# Minibinder mutations against a Vibrio DUF3316 domain-containing protein

Target, a DUF3316 domain-containing protein from Vibrio: MKKALVILTTMSLSAGAFAAVNTAEKETTIATDAYQSQQQAYDAGFKLVDQLNQLPAEKLAQELNIFDAQIATESLKVTDAEVKVEPFAPKEGQIQYRALVDVDYQYTMRGGQS

Starting minibinder: PPDYEGQPRSALRRALRRRQRQLALLREGLREAEAAGGRAEGLAREVRRKIRETLREYRRILRAYRRQQ

Backbone model:
């Protein structure tokens, strides 16, 4: 009992410092489906950004392919996103567009590992 | 280390923002640890180390970003 109380109190003294040392910033890129116009691709990209910002942490982890047990999944959040649109041609004369969504995200490691 | 020299300006800009966010968290954590005094001195040292590492990475990214102007 007293040992557990001391541990909890010590962790509380500098919770922000502990969290800061164990927080990671990461990046990934997600491509949308193809569209016939740049505007449709941008719209899809920003819809994806909105979806990622609204997902609960467990669903967000699935969308970002995060399966590391050492990550405190409940801490996972999107911190920035940027939408770019690229043209491509699957066949001659068929120009299509896709959005590339660059996603920055943040999480804290369980148990204070850095 | 990541090859920042080959990345586009938009990727470097986002990388700079990531380091700025990391530094903001670390600086706030340092203030908290220093206010806690001697009980948190080991943690304060680790936060200062992380700040130095993050600043070094920030400067690498900034250097690459400036070369593309």
């Amino acid at each position: 009992m007293k040992k557990a109380l001391v541990i909890l109190t010590t962790m509380s003294l500098s919770a922000g410092a502990f969290a800061a040392v164990n927080t990671a910033e990461k990046e990934t890129t997600i491509a949308t489906d193809a569209y016939q116009s740049q505007q449709q691709a941008y719209d899809a990209g920003f819809k994806l950004v909105d979806q990622l910002n609204q997902l609960p942490a467990e669903k967000l982890a699935q969308e970002l392919n995060i399966f590391d047990a050492q990550i405190a999944t409940e801490s996972l959040k999107v911190t920035d996103a940027e939408v770019k649109v690229e043209p491509f041609a699957p066949k001659e004369g068929q120009i299509q567009y896709r959005a590339l969504v660059d996603v920055d995200y943040q999480y804290t490691m369980r148990g204070g590992q850095s | 280390p990541p090859d920042y020299e080959g990345q586009p300006r938009s990727a470097l800009r986002r990388a700079l923002r990531r380091r700025q966010r990391q530094l903001a968290l670390l600086r706030e954590g340092l203030r908290e640890a220093e206010a806690a005094g001697g009980r948190a001195e080991g943690l304060a040292r680790e936060v200062r180390r992380k700040i130095r590492e993050t600043l070094r990475e920030y400067r690498r990214i900034l250097r690459a970003y400036r070369r593309q102007q």

None of these binders was made or assayed; all structures and binding outcomes are computed predictions.

## 1. p.Gln22Met

The binder bearing p.Gln22Met was predicted to outperform the starting design and became the template, the design on which further mutations were made. In the binder's first helix, Gln22 had rested against target Glu25. Methionine lay instead against target Thr23 and Ala24, whose methyl groups probably suited a flexible, nonpolar side chain. The gain came despite a lost salt bridge between binder Arg14 and target Glu27.

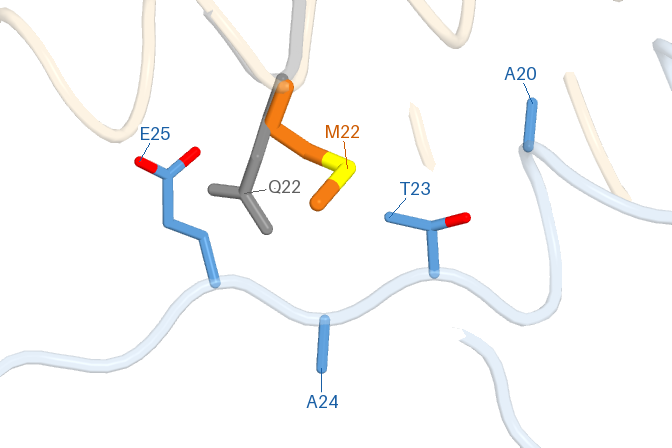
Binder p.Gln22Met, with the old side chain in gray, the new one in orange, and target Ala20, Thr23, Ala24 and Glu25 in blue. These views use one predicted model apiece and draw its polar contacts as dashes; the description keeps to bonds found in a majority of the models.

## 2. p.Leu25Gln/p.Ala33Val/p.Arg39Met/p.Glu46Phe

With p.Leu25Gln/p.Ala33Val/p.Arg39Met/p.Glu46Phe, the binder was expected to bind far less avidly, and the template was kept. Binder Leu25 had grazed target Ala20, Thr23 and Gln106, while Ala33 and the loop residue Arg39 had brushed target Ala17 and Thr10, respectively. Glu46, in the second helix, had leaned on target Val21. The variant could not be placed reliably on the target, so no contact explained the decline.

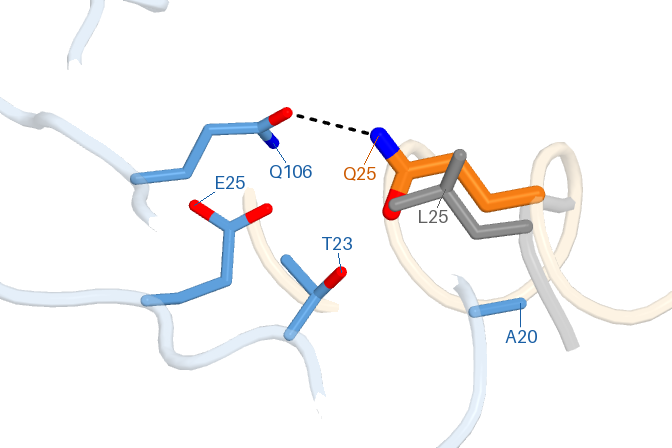
Binder p.Leu25Gln with target Ala20, Thr23, Glu25 and Gln106.

## 3. p.Gly29Ala/p.Leu43Ala

The p.Gly29Ala/p.Leu43Ala form was predicted to grip the target about as tightly as the template and was not adopted. Binder Ala29 added a faint contact with target Ala20 to those glycine had made with Gly16 and Ala17. In the second helix, Leu43 had covered target Ala17 and Phe18, whereas alanine only skimmed Ser14 and Ala17. Binder Leu25 settled onto target Ala20, and binder Glu32 lost its hydrogen bond to the target Gly16 backbone. Gains and losses may have cancelled.

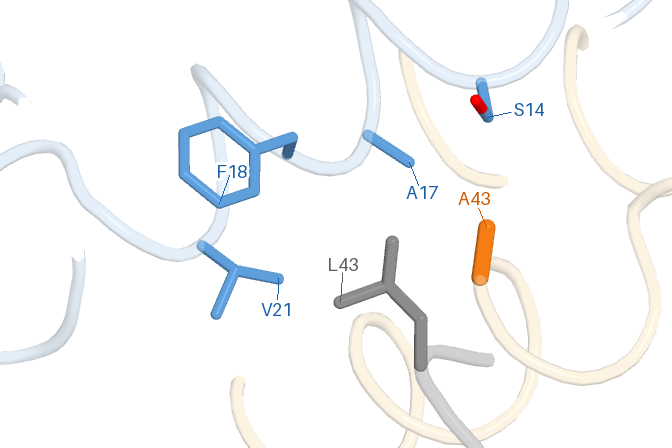
Binder p.Leu43Ala with target Ser14, Ala17, Phe18 and Val21.

## 4. p.Leu25Lys/p.Glu32Arg/p.Ala33Val/p.Glu46Asn

The binder bearing p.Leu25Lys/p.Glu32Arg/p.Ala33Val/p.Glu46Asn fell far short of the template in the predictions and was discarded. No dependable bound structure emerged. The mutations put a charge near target Ala20, reversed the charge of the residue that had hydrogen-bonded to target Gly16, added bulk beside target Ala17 and shortened the side chain on target Val21. Their effects could not be separated.

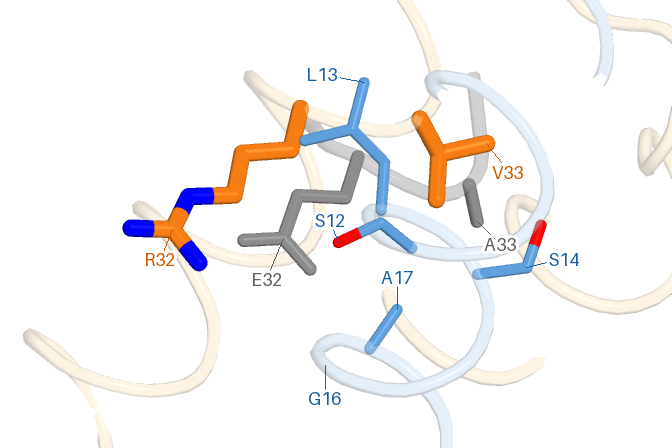
Binder p.Glu32Arg and p.Ala33Val with target Ser12, Leu13, Ser14, Gly16 and Ala17.

## 5. p.Arg19His/p.Leu25Ile

With p.Arg19His/p.Leu25Ile, the binder was expected to bind more avidly, and this variant became the template. Neither arginine nor histidine at binder position 19 made lasting contact. Ile25, however, sat firmly on target Ala20, which leucine had only grazed. Its branch near the backbone may have fitted this small nonpolar surface better, although the mutation was not examined alone. Binder Arg14 regained its salt bridge to target Glu27, while binder Met22 left target Ala24.

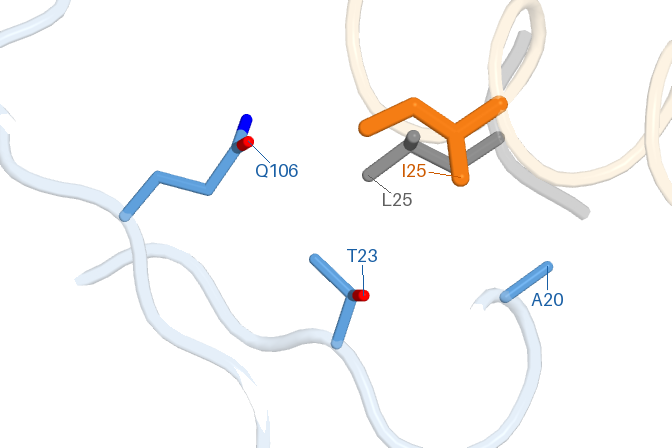
Binder p.Leu25Ile with target Ala20, Thr23 and Gln106.

## 6. p.Val47Ala

The p.Val47Ala form was predicted to grip more tightly and was carried forward. Valine in the binder's second helix had pressed on target Val21, which alanine scarcely reached. Elsewhere, binder Ser10 gained a hydrogen bond to target Glu82, and binder Arg14 and Ile25 met target Asp80 and Thr23, respectively. Binder Leu26 and Lys50 lost packing contacts, and Glu32 lost its hydrogen bond to target Gly16. The smaller side chain may have let the binder seat itself more favorably overall.

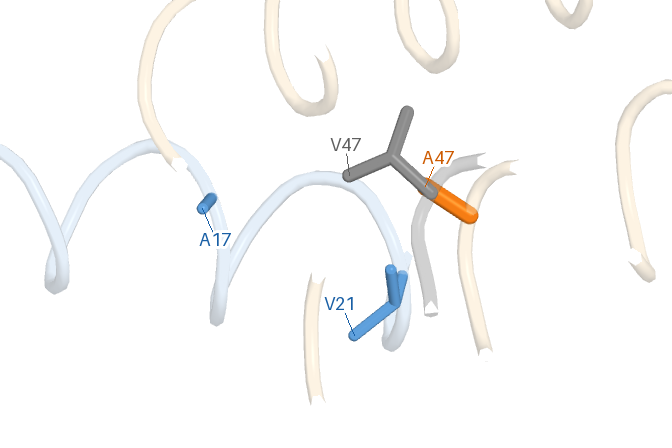
Binder p.Val47Ala with target Ala17 and Val21.

## 7. p.Ala33Val/p.Leu43Phe

The binder bearing p.Ala33Val/p.Leu43Phe greatly underperformed the template in the predictions and was dropped. Binder Val33 remained at the edge of target Ala17, while Phe43 kept leucine's contacts with target Ala17 and Phe18 and extended to Val21. Binder Lys50 returned to target Val21, and binder Glu32 stopped packing against target Gly16. Crowding was possible, but these contacts did not explain so large a decline.

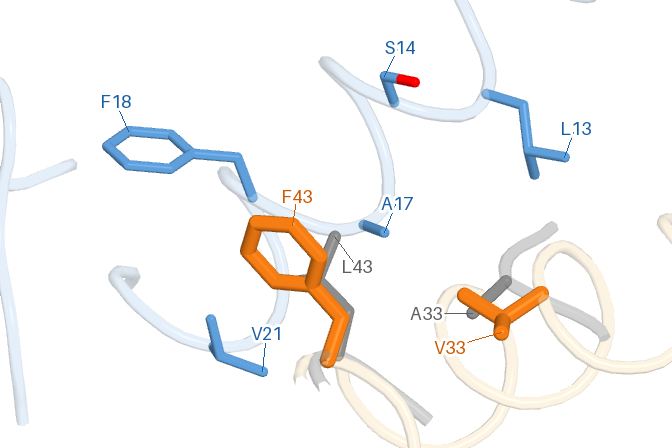
Binder p.Leu43Phe and p.Ala33Val with target Leu13, Ser14, Ala17, Phe18 and Val21.

## 8. p.Arg21Tyr

With p.Arg21Tyr, the binder was expected to bind far less avidly, so arginine was retained. From the first helix, Arg21 had formed salt bridges with Glu25 and Asp104 on the target's strands and had both hydrogen-bonded to and lain against Thr79. Tyrosine merely brushed target Glu25, Thr79 and Gln106, and binder Ser10 also lost its bond to target Glu82. This acidic site evidently favored a long, positive side chain over a neutral ring.

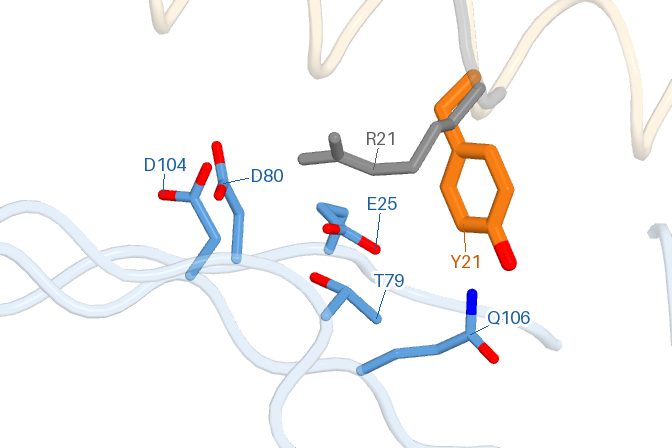
Binder p.Arg21Tyr with target Glu25, Thr79, Asp80, Asp104 and Gln106.

## 9. p.Arg21Asn/p.Arg39Phe/p.Glu46Ile/p.Ala47Leu

The p.Arg21Asn/p.Arg39Phe/p.Glu46Ile/p.Ala47Leu form was predicted to grip far less tightly and was set aside. Short, neutral Asn21 lost arginine's salt bridges and only grazed target Glu25. Binder Phe39 rested on target Thr10, Ile46 stayed on target Val21, and Leu47 spread across target Ala17, Ala20 and Val21. This extra nonpolar contact did not rescue the variant. Losing Arg21 was a likely cause, though the larger residue at 47 may also have contributed.

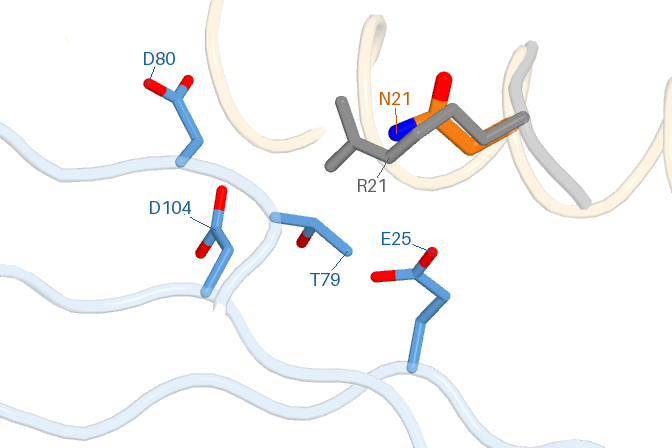
Binder p.Arg21Asn with target Glu25, Thr79, Asp80 and Asp104.

## 10. p.Ala33Gln

The binder bearing p.Ala33Gln was predicted to underperform the template, which stayed unchanged. Glutamine, late in the first helix, made fuller contact with target Ala17 than alanine had. Binder Leu26 regained target Ala20, but binder Glu32 no longer rested on target Gly16. A longer polar side chain may have fitted poorly against this nonpolar helix and disturbed its neighbor.

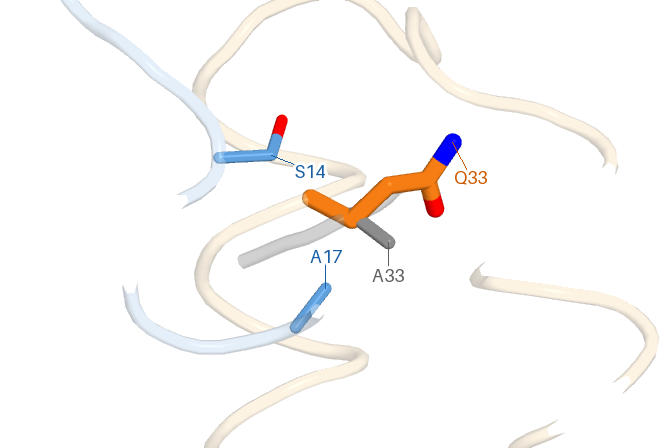
Binder p.Ala33Gln with target Ser14 and Ala17.

## 11. p.Arg17Lys/p.Ala33Leu

With p.Arg17Lys/p.Ala33Leu, the binder was expected to bind less avidly, and neither mutation was kept. Binder Lys17 preserved arginine's salt bridge to target Asp80, and Leu33 pressed against target Ala17. Binder Arg13 gained a salt bridge to target Glu82, but binder Ser10 and Arg21 lost their hydrogen bonds to target Glu82 and Thr79, respectively. The result was consistent with position 33 preferring alanine even to a larger nonpolar residue, although the lysine could have shared responsibility.

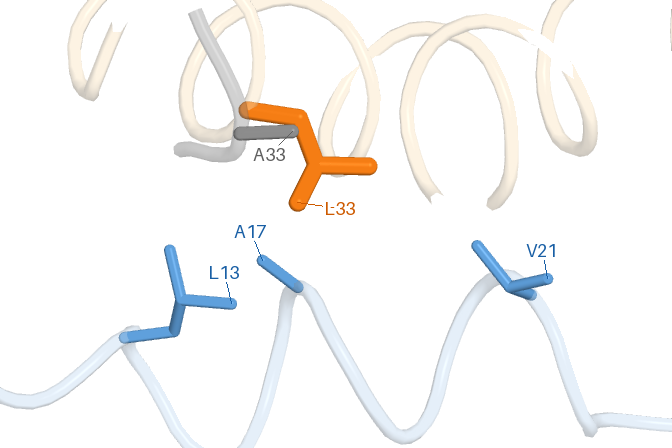
Binder p.Ala33Leu with target Leu13, Ala17 and Val21.

## 12. p.Ser10Lys/p.Met22Glu

The p.Ser10Lys/p.Met22Glu form was predicted to grip far less tightly and was rejected. Despite its complementary charge, binder Lys10 hardly reached target Glu82, to which serine had hydrogen-bonded. Binder Glu22 gave up methionine's contacts with target Thr23 and Glu25, plausibly because Glu25 repelled it. Binder Arg14 also traded salt bridges with target Glu27 and Asp102 for one with Asp80. Neither mutation could be blamed alone.

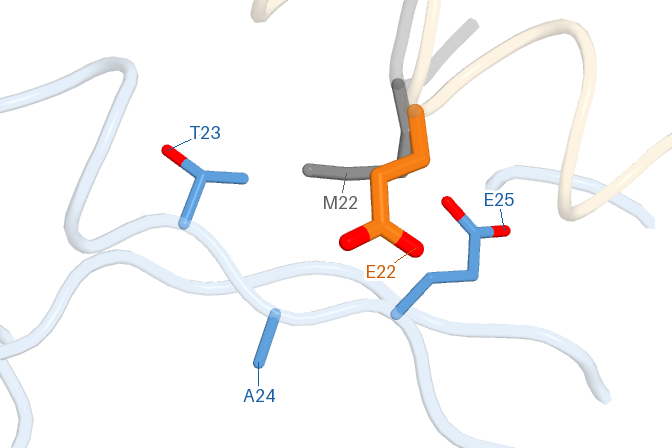
Binder p.Met22Glu with target Thr23, Ala24 and Glu25.

## 13. p.Glu32Phe

The binder bearing p.Glu32Phe performed much like the template in the predictions, and glutamate was retained. Binder Glu32 had lain against target Gly16 and hydrogen-bonded to the backbone of Ala17. Phenylalanine could not form that bond but covered target Leu13, Gly16 and Ala17. The broader nonpolar contact apparently compensated.

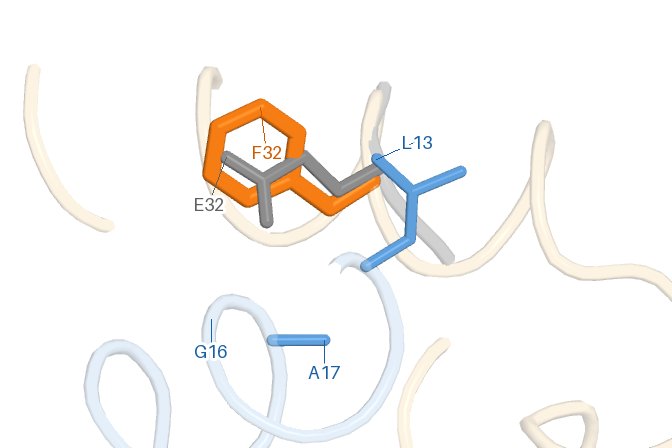
Binder p.Glu32Phe with target Leu13, Gly16 and Ala17.

## 14. p.Arg21Asn/p.Leu26Ile/p.Ala33Ser/p.Leu43Phe

With p.Arg21Asn/p.Leu26Ile/p.Ala33Ser/p.Leu43Phe, the binder was expected to bind far less avidly, and the template stood. Its position on the target was too uncertain for contacts to be read. Binder Leu26, Ala33 and Leu43 had all faced the target's helical segment between Ala17 and Val21. Removing the charge of binder Arg21 was probably costly again, but the other mutations could not be cleared.

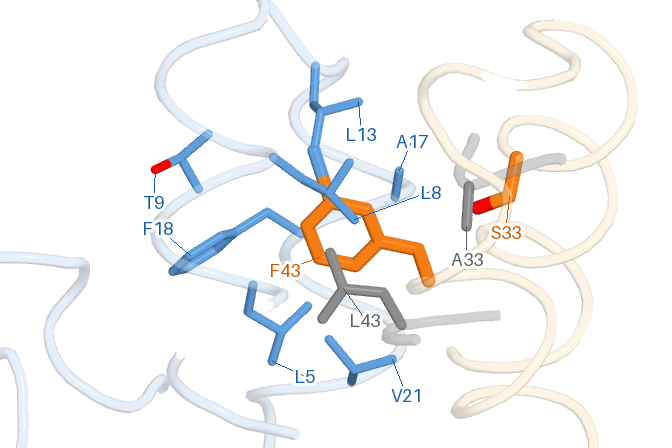
Binder p.Leu43Phe and p.Ala33Ser with target Leu5, Leu8, Thr9, Leu13, Ala17, Phe18 and Val21.

## 15. p.Arg18Tyr/p.Ile25Val

The p.Arg18Tyr/p.Ile25Val form was predicted to grip far less tightly and was not pursued. In the first helix, binder Arg18 had lain across target Glu25 and Asp104 and formed salt bridges with Glu27 and Asp104. Tyrosine kept only the Glu25 contact, and binder Ser10 and Arg21 lost hydrogen bonds as well. Because Val25 preserved isoleucine's contacts with target Ala20 and Thr23, the missing charge was the likelier cause.

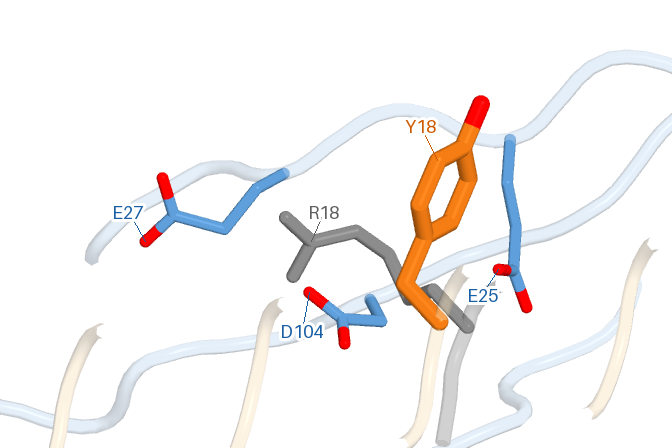
Binder p.Arg18Tyr with target Glu25, Glu27 and Asp104.

## 16. p.Pro1Ser/p.Gln7Met/p.Ser10Asp/p.Gln68Ser

The binder bearing p.Pro1Ser/p.Gln7Met/p.Ser10Asp/p.Gln68Ser was predicted to outperform the template and replaced it. Binder positions 1, 7 and 68 made no persistent contact before or after. Asp10 exchanged serine's hydrogen bond for a like charge near target Glu82, normally a penalty. Meanwhile, binder Arg13 formed a salt bridge with target Glu82, and binder Arg14 shifted its salt bridges from target Glu27 and Asp102 to Asp80. A similar Arg14 shift had accompanied the decline in variant 12, so the contacts did not clearly explain the gain.

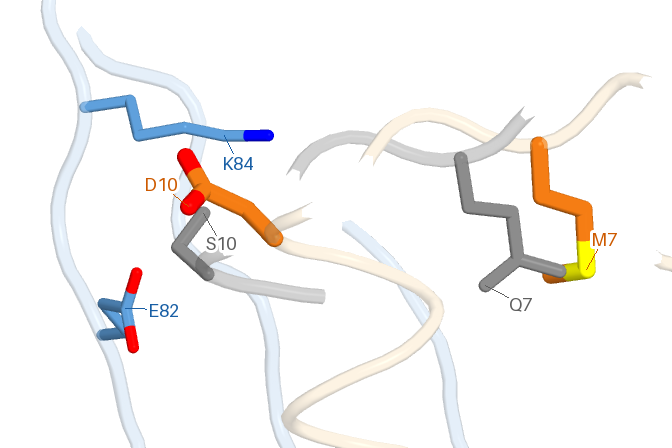
Binder p.Ser10Asp and p.Gln7Met with target Glu82 and Lys84.

## The final design and the target's preferences

The best design carried p.Pro1Ser/p.Gln7Met/p.Ser10Asp/p.Arg19His/p.Gln22Met/p.Leu25Ile/p.Val47Ala/p.Gln68Ser. It was predicted to bind far better than the starting design, with a confidently modelled interface.

Final sequence: SPDYEGMPRDALRRALRRHQRMLAILREGLREAEAAGGRAEGLAREARRKIRETLREYRRILRAYRRSQ

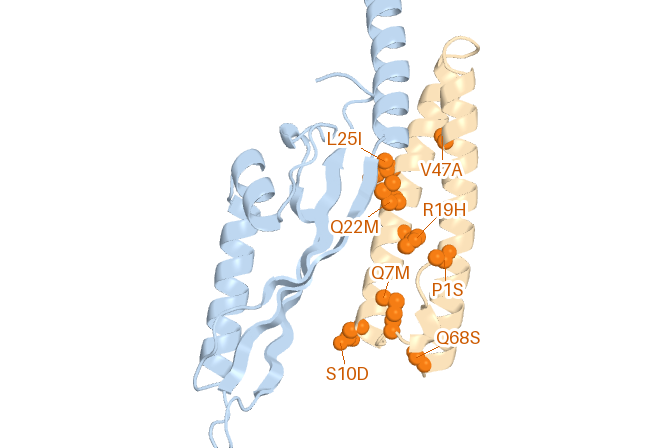
The final complex, with the target in pale blue, the binder in pale orange and the side chains that differ from the start as orange spheres.

Against the target's acidic strands, the predictions favored long, positive side chains on the binder's first helix. Arg13 and Arg14 engaged target Glu82, with Arg14 also reaching Asp80 and Asp104, while Arg18 and Arg21 converged on Glu25 and Asp104. The evidence was clearest for Arg21, but every variant that neutralized position 18 or 21 fared far worse.

Around target Ala20, Thr23 and Ala24, the predictions favored nonpolar residues: methionine at binder position 22 and, less certainly, isoleucine at 25. Glutamate at 22 and glutamine or lysine at 25 appeared only in poorly performing combinations.

Along the target helix, binder Glu32, Leu43, Glu46 and Lys50 supplied contact, and position 32 accepted phenylalanine equally well. More contact here did not reliably help. The predictions favored keeping Arg18 and Arg21, using alanine at binder positions 33 and 47, and avoiding extra bulk facing target Ala17 and Val21.